# Editing a minibinder for TsaE, side chain by side chain

The target is the tRNA threonylcarbamoyladenosine biosynthesis protein TsaE from Piscirickettsiaceae.

Target sequence: MTLNTALQIDLLEEADTTAVAQQFALQLVEEPMMAQGMMVYLEGDLGAGKSFFCRALIQTLLPGQRVKSPTYTLLESYETSVATLLHFDLYRLCDAEELEFLGVRDLLTPPYLALVEWPSKGEGYLEKADVLLQFKVDAHGRKLSISAQNMRAQYFVNKLTKKIGMELDNKASKQ

Starting minibinder: EERLFLRIAKIMAQGDREEARRELKRLLKEEKNPEARSQLKGFIEAIKDPEKYKIISAFYRAAYRRFQRRERRRQ

Predicted starting complex, target first:
Amino acid sequence: MTLNTALQIDLLEEADTTAVAQQFALQLVEEPMMAQGMMVYLEGDLGAGKSFFCRALIQTLLPGQRVKSPTYTLLESYETSVATLLHFDLYRLCDAEELEFLGVRDLLTPPYLALVEWPSKGEGYLEKADVLLQFKVDAHGRKLSISAQNMRAQYFVNKLTKKIGMELDNKASKQ
Amino acid sequence: EERLFLRIAKIMAQGDREEARRELKRLLKEEKNPEARSQLKGFIEAIKDPEKYKIISAFYRAAYRRFQRRERRRQ
């Protein structure tokens, strides 16, 4: 099976990003990728929606959880019995080697979900991505691309694509 | 915090949505810690939506089963 073209989604408003995060959360529960560790890289310019997506995803799984921004701490961690949820924001990382002092190797012990903003800043000190999220803002609006980086992630993304298609169909039938 | 997480996971693993709402409200009445109260309120509000309940309950049922497996291995 070859890696497929990315799932493309138009994000017209914040509620669209929240809906995608909810479907992503549902797929995480139905396909247990976190059991062996799941690396999710988020790419895009400042203000493109990366942090909003991460917050929406964490809050879907942990309602009422105060979500702290990892902008200055580089990492915020949320322990659950299913997996450790790790939210990295590496924008302010001075040297990728600093990730070793945070104990990244021990933190990336399965089961986990790692959401990594600005992943190129940590090159050489992170596990390879399973899924890549690319956020773009252009003249036509905000867009999100979701692509698998390996074969086990391809199954996850295929299922996610069906969920998002079904959700859009359900909304159309109710309007 | 870990104890609250496990109590919520048990509630989600053992009942339907209406039972979960009743049990969460019961816990909220007794809880004095502001952060724990905030989490309980978040759960109560979130599970009003059946689709959110589906996601949350599946996640917390898995969390509870994993916790139970860990306790068995310690023995």
């Amino acid at each position: 099976m070859t890696l497929n073209t990315a799932l493309q989604i138009d994000l017209l408003e914040e509620a669209d990003t929240t809906a995608v995060a909810q479907q992503f959360a549902l797929q995480l529960v139905e396909e247990p990728m976190m059991a062996q560790g799941m690396m999710v890289y988020l790419e895009g310019d400042l203000g493109a929606g990366k942090s909003f997506f991460c917050r929406a995803l964490i809050q879907t799984l942990l309602p009422g959880q105060r979500v702290k921004s990892p902008t200055y701490t580089l990492l915020e961690s949320y322990e659950t019995s299913v997996a450790t949820l790790l939210h990295f924001d590496l924008y302010r990382l001075c040297d990728a080697e600093e990730l070793e002092f945070l104990g990244v190797r021990d933190l990336l012990t399965p089961p986990y979900l790692a959401l990594v903003e600005w992943p190129s800043k940590g090159e050489g000190y992170l596990e390879k991505a399973d899924v890549l999220l690319q956020f773009k803002v252009d003249a036509h609006g905000r867009k999100l691309s979701i692509s698998a980086q390996n074969m086990r992630a391809q199954y996850f993304v295929n299922k996610l694509t069906k969920k998002i298609g079904m959700e859009l169909d359900n909304k159309a039938s109710k309007q | 915090e870990e104890r609250l997480f496990l109590r919520i996971a048990k509630i989600m693993a053992q009942g339907d949505r209406e039972e979960a709402r009743r049990e969460l409200k019961r816990l909220l009445k007794e809880e004095k810690n502001p952060e724990a109260r905030s989490q309980l309120k978040g759960f109560i509000e979130a599970i009003k939506d059946p689709e959110k309940y589906k996601i949350i309950s599946a996640f917390y049922r898995a969390a509870y089963r994993r916790f139970q497996r860990r306790e068995r291995r310690r023995q």

Every structure and binding outcome here is a computational prediction, and none comes from an experiment.

## 1. I56N

The first design puts asparagine in place of I56 in the binder's fourth helix, and the modelled interface deteriorates. The isoleucine rests against P63, in a target loop, whereas the edited binder cannot be placed reliably. A polar amide is probably a poor partner for proline's nonpolar ring. The starting design remains the parent, the best so far and the base for the next edit.

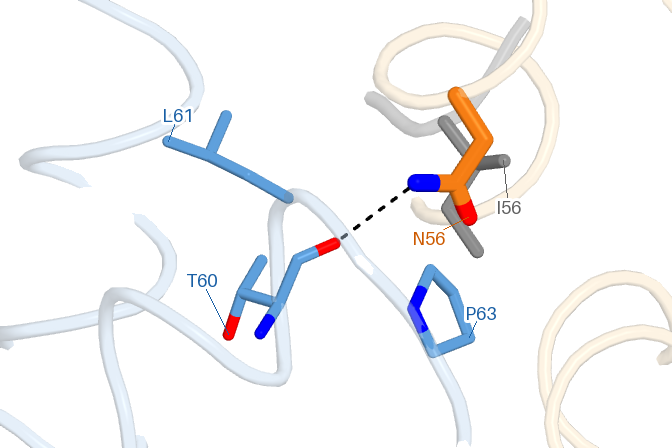
I56N near target T60, L61 and P63, with the old side chain in gray, the new one in orange and target residues in blue. Each close-up shows one of several predicted models, with close polar atoms joined by dashes; the text goes by what most predictions agree on, which may be fewer bonds.

## 2. R66Y

With R66Y, farther along helix 4, the design is expected to be a weaker binder. The parent's arginine lies against target S81 and hydrogen bonds to its backbone. A rigid tyrosine ring may be unable to copy that reach, though the new binding geometry is too uncertain to tell. R66 stays.

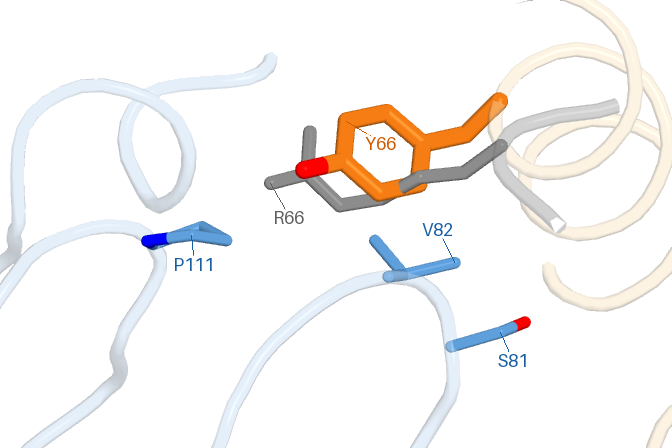
R66Y beside target S81, V82 and P111.

## 3. A46W

A46W, in helix 3, is strongly disfavored by the calculation. The alanine's methyl group sits against target P63, and no dependable arrangement of the complex emerges with tryptophan. The likely problem is space: a large indole would struggle to fit where the helix runs so close to the target loop. The edit is dropped.

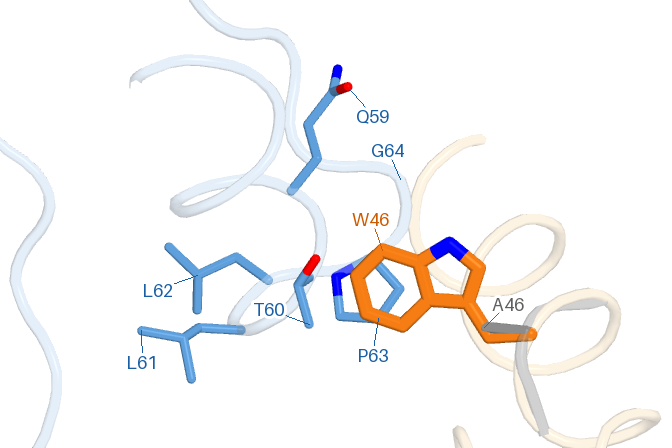
A46W laid onto the parent's pose, with target residues Q59 through G64.

## 4. L6E and Q39M

This design combines L6E in helix 1 with Q39M in helix 3, and the modelled interface is about as good as before. Binder position 6 has no consistent target contact with either residue. At 39, a hydrogen bond to target Q65 gives way to packing against it, while binder F5 picks up target L62. These changes may offset one another. Neither edit is kept.

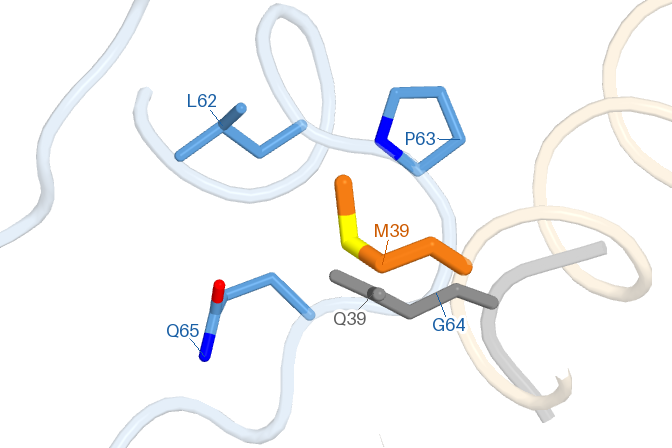
Q39M alongside target L62, P63, G64 and Q65.

## 5. E1M

Changing the binder's first residue, E1M, makes little difference to predicted binding. Neither glutamate nor methionine engages the target steadily from this end of the chain. Elsewhere, binder F5 trades target T80 for L62, and binder R66 loses its hydrogen bond to the target's S81 backbone, at no evident net cost. The parent stands.

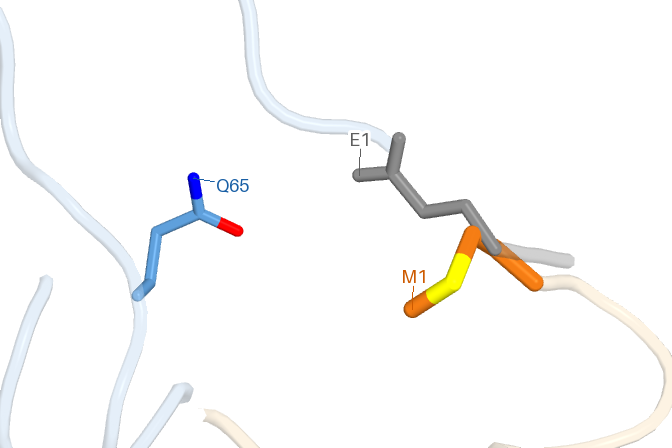
E1M shown with target Q65.

## 6. S38R and Y64W

S38R in helix 3 and Y64W in helix 4 come together, and the modelled interface improves. Where serine only grazes target G64, the longer arginine donates a hydrogen bond to its backbone. Binder position 64 has no regular target partner before or after. The new bond is a plausible cause, but neither edit is tested alone. Both enter the new parent.

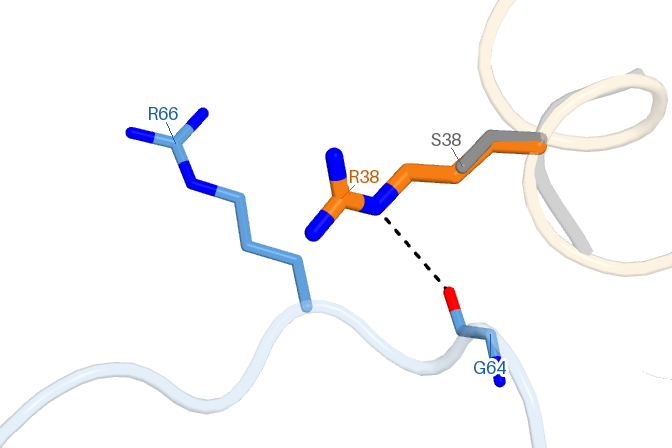
S38R next to target G64 and R66.

## 7. F5N

The calculation disfavors F5N, in helix 1. Phenylalanine covers target T80 and S81, while the smaller asparagine merely skims target E79 and S81. Binder A63 gains packing against S81, but binder R38, Q39 and A63 all lose their hydrogen bonds to the target. Such scattered losses suggest that the ring helps seat the whole binder, and F5 is retained.

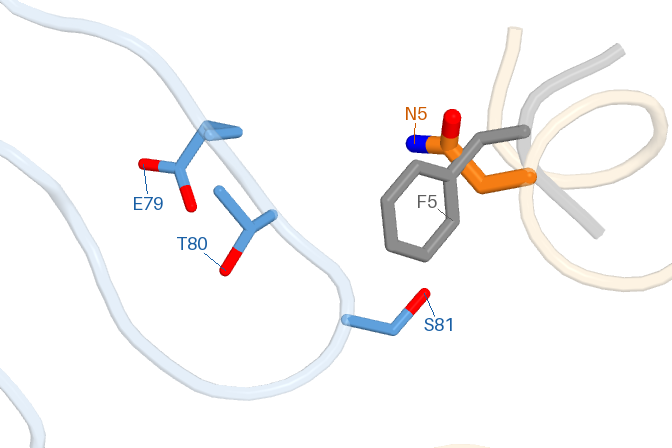
F5N by target E79, T80 and S81.

## 8. A58K

A58K, in helix 4, yields a design expected to be a stronger binder. Lysine preserves the alanine's contact with target V29 and adds a salt bridge to target E30. Its chemistry seems well matched to this part of the target helix, offering a hydrocarbon stem to the valine and a positive tip to the glutamate. This design becomes the parent.

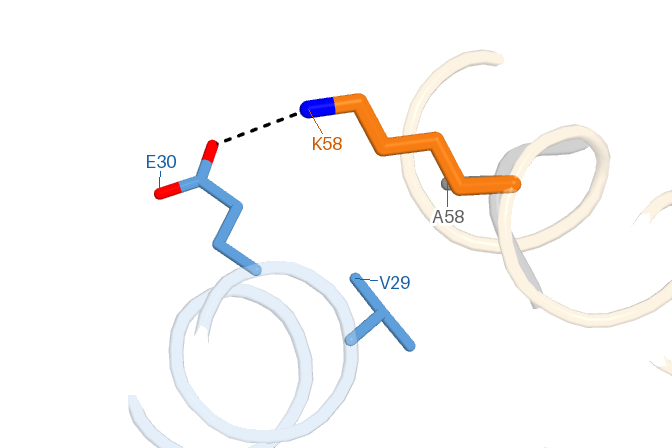
A58K with target V29 and E30.

## 9. G42A

Adding a methyl group to helix 3 through G42A is favored by the calculation. Glycine and alanine both make only glancing contact with target P63 and G64, so the contacts do not explain the gain. Alanine's greater preference for helices may steady this stretch opposite the target loop. The edit is carried forward.

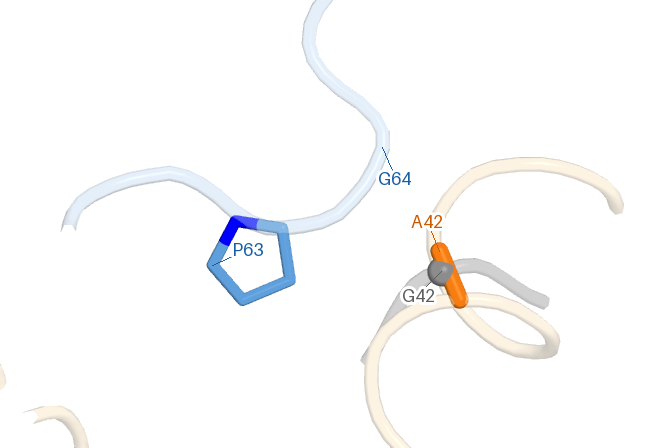
G42A near target P63 and G64.

## 10. Y60E

When helix 4 receives Y60E, the modelled interface deteriorates sharply. Tyrosine hydrogen bonds to the backbone of target L61, which glutamate hardly reaches. Binder F5 also loses target T80, and the binder's A63 backbone loses its bond to target S81. A negative charge may be costly beside the target's leucines and backbone carbonyls, which offer it little compensation. The parent keeps Y60.

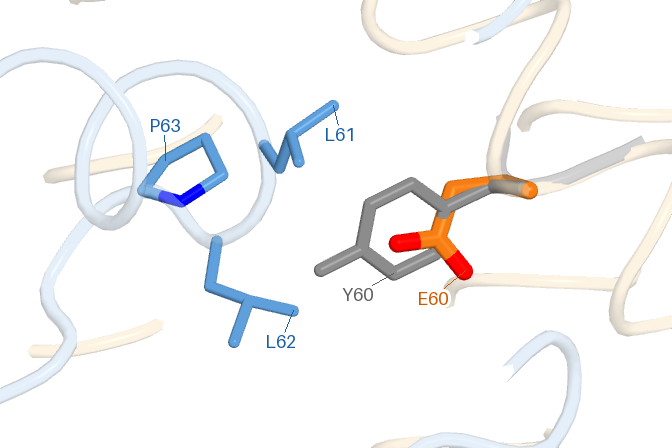
Y60E beside target L61, L62 and P63.

## 11. E51L

E51L, early in helix 4, improves the modelled interface. The glutamate has no lasting target contact, whereas leucine brushes Q22, Q23 and L26 on a target helix. Nearby, binder K54 gains a salt bridge to target E30. A nonpolar residue may let this end of the binder settle more comfortably near L26. The edit joins the parent.

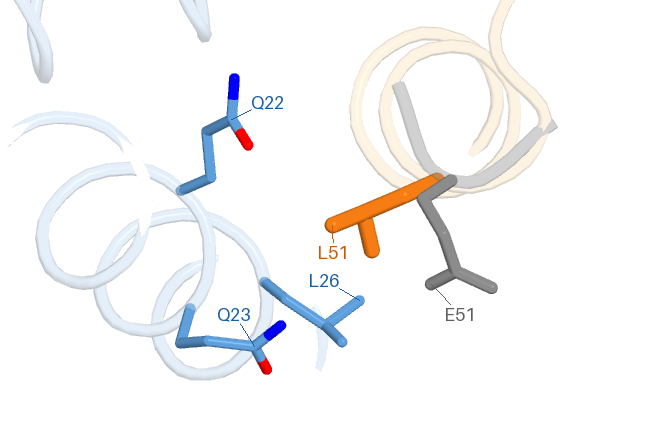
E51L facing target Q22, Q23 and L26.

## 12. A62Q

The calculation is largely indifferent to A62Q in helix 4. Alanine has marginal contact with target V82, and glutamine extends to hydrogen bond with the backbone of target V29. That bond may only repay the cost of ordering a flexible side chain and taking it out of water. The parent is unchanged.

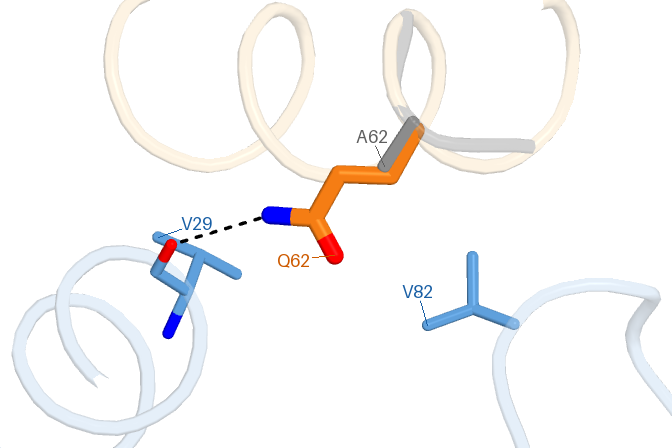
A62Q with target V29 and V82.

## 13. F43H and L51A

Pairing F43H in helix 3 with L51A in helix 4 gives what is expected to be a much weaker binder. Histidine still meets target P63, but alanine gives up the leucine's light contacts with target Q22, Q23 and L26. Binder Y60 loses its bond to the target's L61 backbone, although binder F5 gains target L62 and binder K58 recovers a lapsed salt bridge to target E30.

Both edits reduce nonpolar surface, so either or both could be responsible. Neither is adopted.

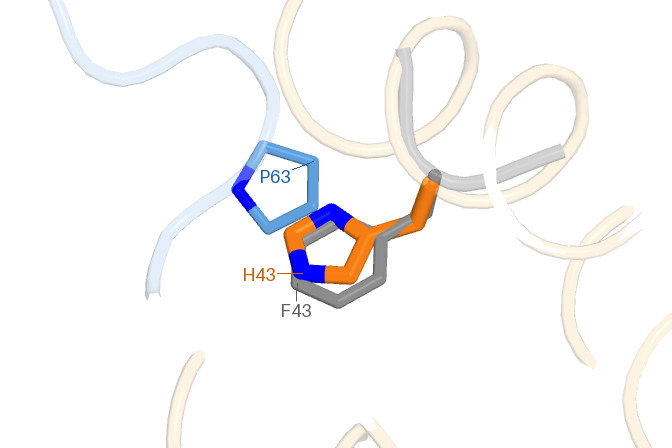
F43H next to target P63.

## 14. E1H and F59W

E1H at the binder's tip and F59W in helix 4 are jointly disfavored by the calculation. Position 1 loses a faint contact with target Q65. Tryptophan keeps the phenylalanine's target partners, V29, L61, T80 and V82, and adds M34. However, binder F5 slips off T80, and binder Y60 and A63 lose their hydrogen bonds to the target.

The larger ring may push its neighbors out of place, though its effect cannot be separated from that of E1H. Both edits are discarded.

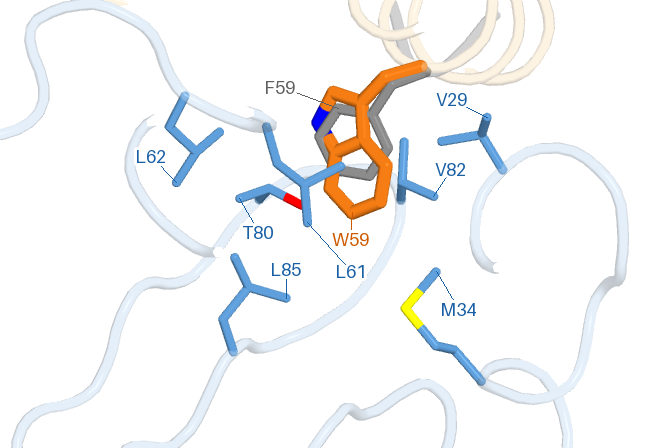
F59W among target residues including V29, M34, L61, T80 and V82.

## 15. Y60M

With Y60M in helix 4, predicted binding holds roughly steady. Methionine forfeits the hydrogen bond to the target's L61 backbone and lightly contacts L61 and L62, while binder F5 gains target L62. The bond therefore looks dispensable, which points to charge as the likelier trouble with Y60E. Tyrosine stays in the parent.

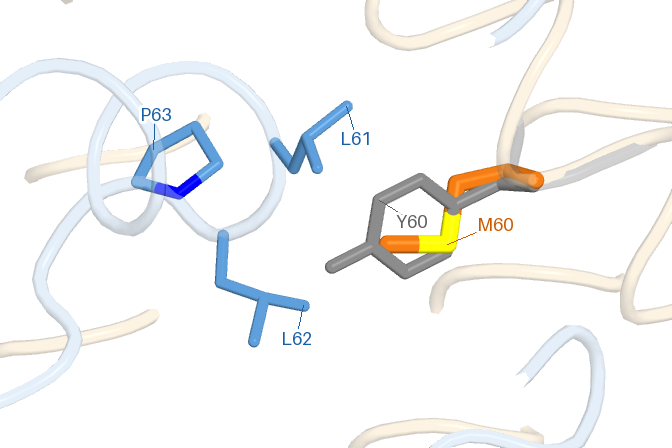
Y60M near target L61, L62 and P63.

## 16. Y60W

Y60W, at the same position, is neither favored nor disfavored by the calculation. Like tyrosine, tryptophan hydrogen bonds to the backbone of target L61, and it also leans on target L62. The site appears to accept various large, uncharged side chains without rewarding the extra contact. The edit is not taken up.

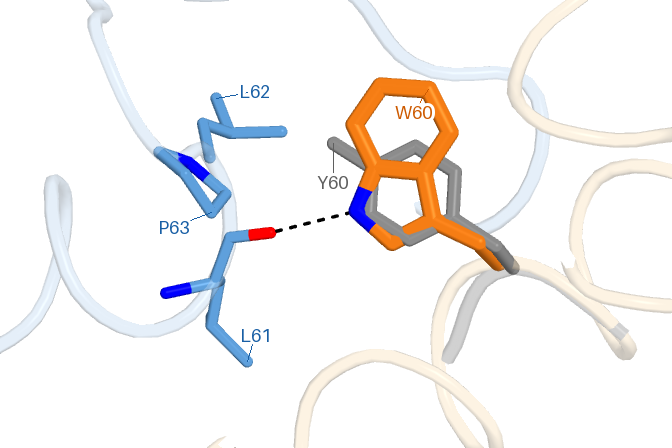
Y60W alongside target L61, L62 and P63.

## 17. A63G

A63G removes a methyl group from helix 4, and the modelled interface improves. The binder's backbone here still hydrogen bonds to target S81. Binder F5, Q39 and L51 now settle against target L62, G64 and Q22 respectively, while binder Y60 loses its bond to target L61.

Glycine usually destabilizes a helix, but here the missing side chain may let the two surfaces fit more closely. This design takes over as the parent.

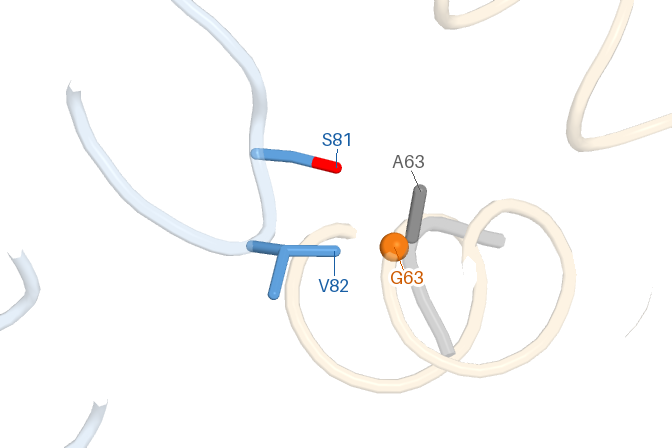
A63G beside target S81 and V82.

## 18. L6R

After L6R in helix 1, the design is expected to be a far weaker binder. Leucine only just reaches target S81, and arginine finds no steady partner. Binder F5, Q39 and L51 lose the contacts they gained with A63G.

The effect may be indirect, with the long, positive side chain disturbing how the binder's helices sit together. L6E was tolerated alongside Q39M in an earlier parent, so a general ban on charge here does not follow. L6 is retained.

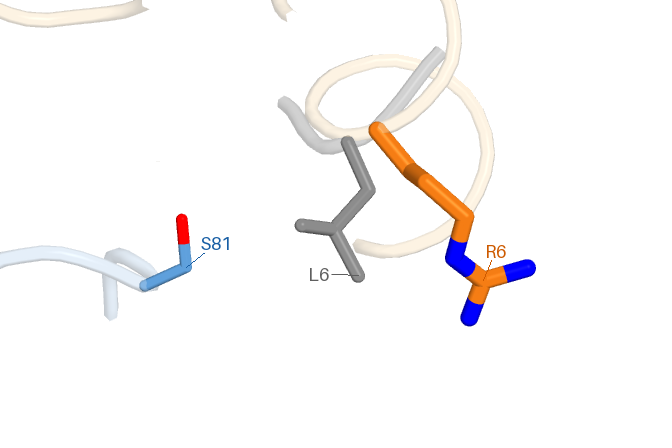
L6R shown with target S81.

## The resulting binder

Design 17 is the best overall and is expected to be a much stronger binder than the starting design. It carries S38R, G42A, E51L, A58K, A63G and Y64W.

Final sequence: EERLFLRIAKIMAQGDREEARRELKRLLKEEKNPEARRQLKAFIEAIKDPLKYKIISKFYRAGWRRFQRRERRRQ

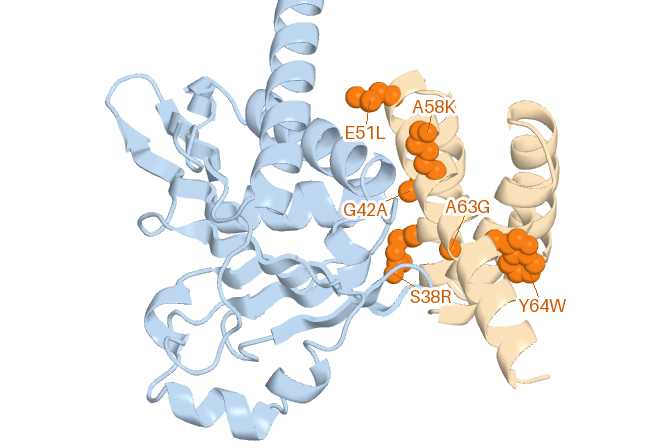
The whole final complex, with the target in pale blue, the binder in pale orange and side chains that differ from the start as orange spheres.

## What TsaE wants from a binder

The predictions favor a nonpolar center on binder helix 4. There, I55 lies against target Q22, A25, L26 and T60, and F59 nestles among target V29, L61, T80 and V82. From helix 1, binder F5 adds a ring against target L62 and T80. Target P63 is surrounded by binder A42, F43, A46 and I56, with alanine preferred at 42 and 46 and larger hydrophobic residues at 56 and possibly 43.

Around that center, the calculation favors leucine at binder position 51, glycine at 63 and lysines near target E30. In the final model binder K54 makes the salt bridge, while K58 rests against target V29 and E30. Arginine is preferred to tyrosine at binder position 66. S38R and Y64W are supported only as a pair, and neither residue keeps a steady target contact in the final model.

The predictions argue against asparagine at binder positions 5 and 56, bulk at 46 and perhaps 59, and arginine at 6. Position 60 tolerates tyrosine, methionine or tryptophan, but glutamate is heavily disfavored. An added hydrogen bond or a larger ring is not reliably a gain: the favored designs preserve the nonpolar center and refine the fit around it.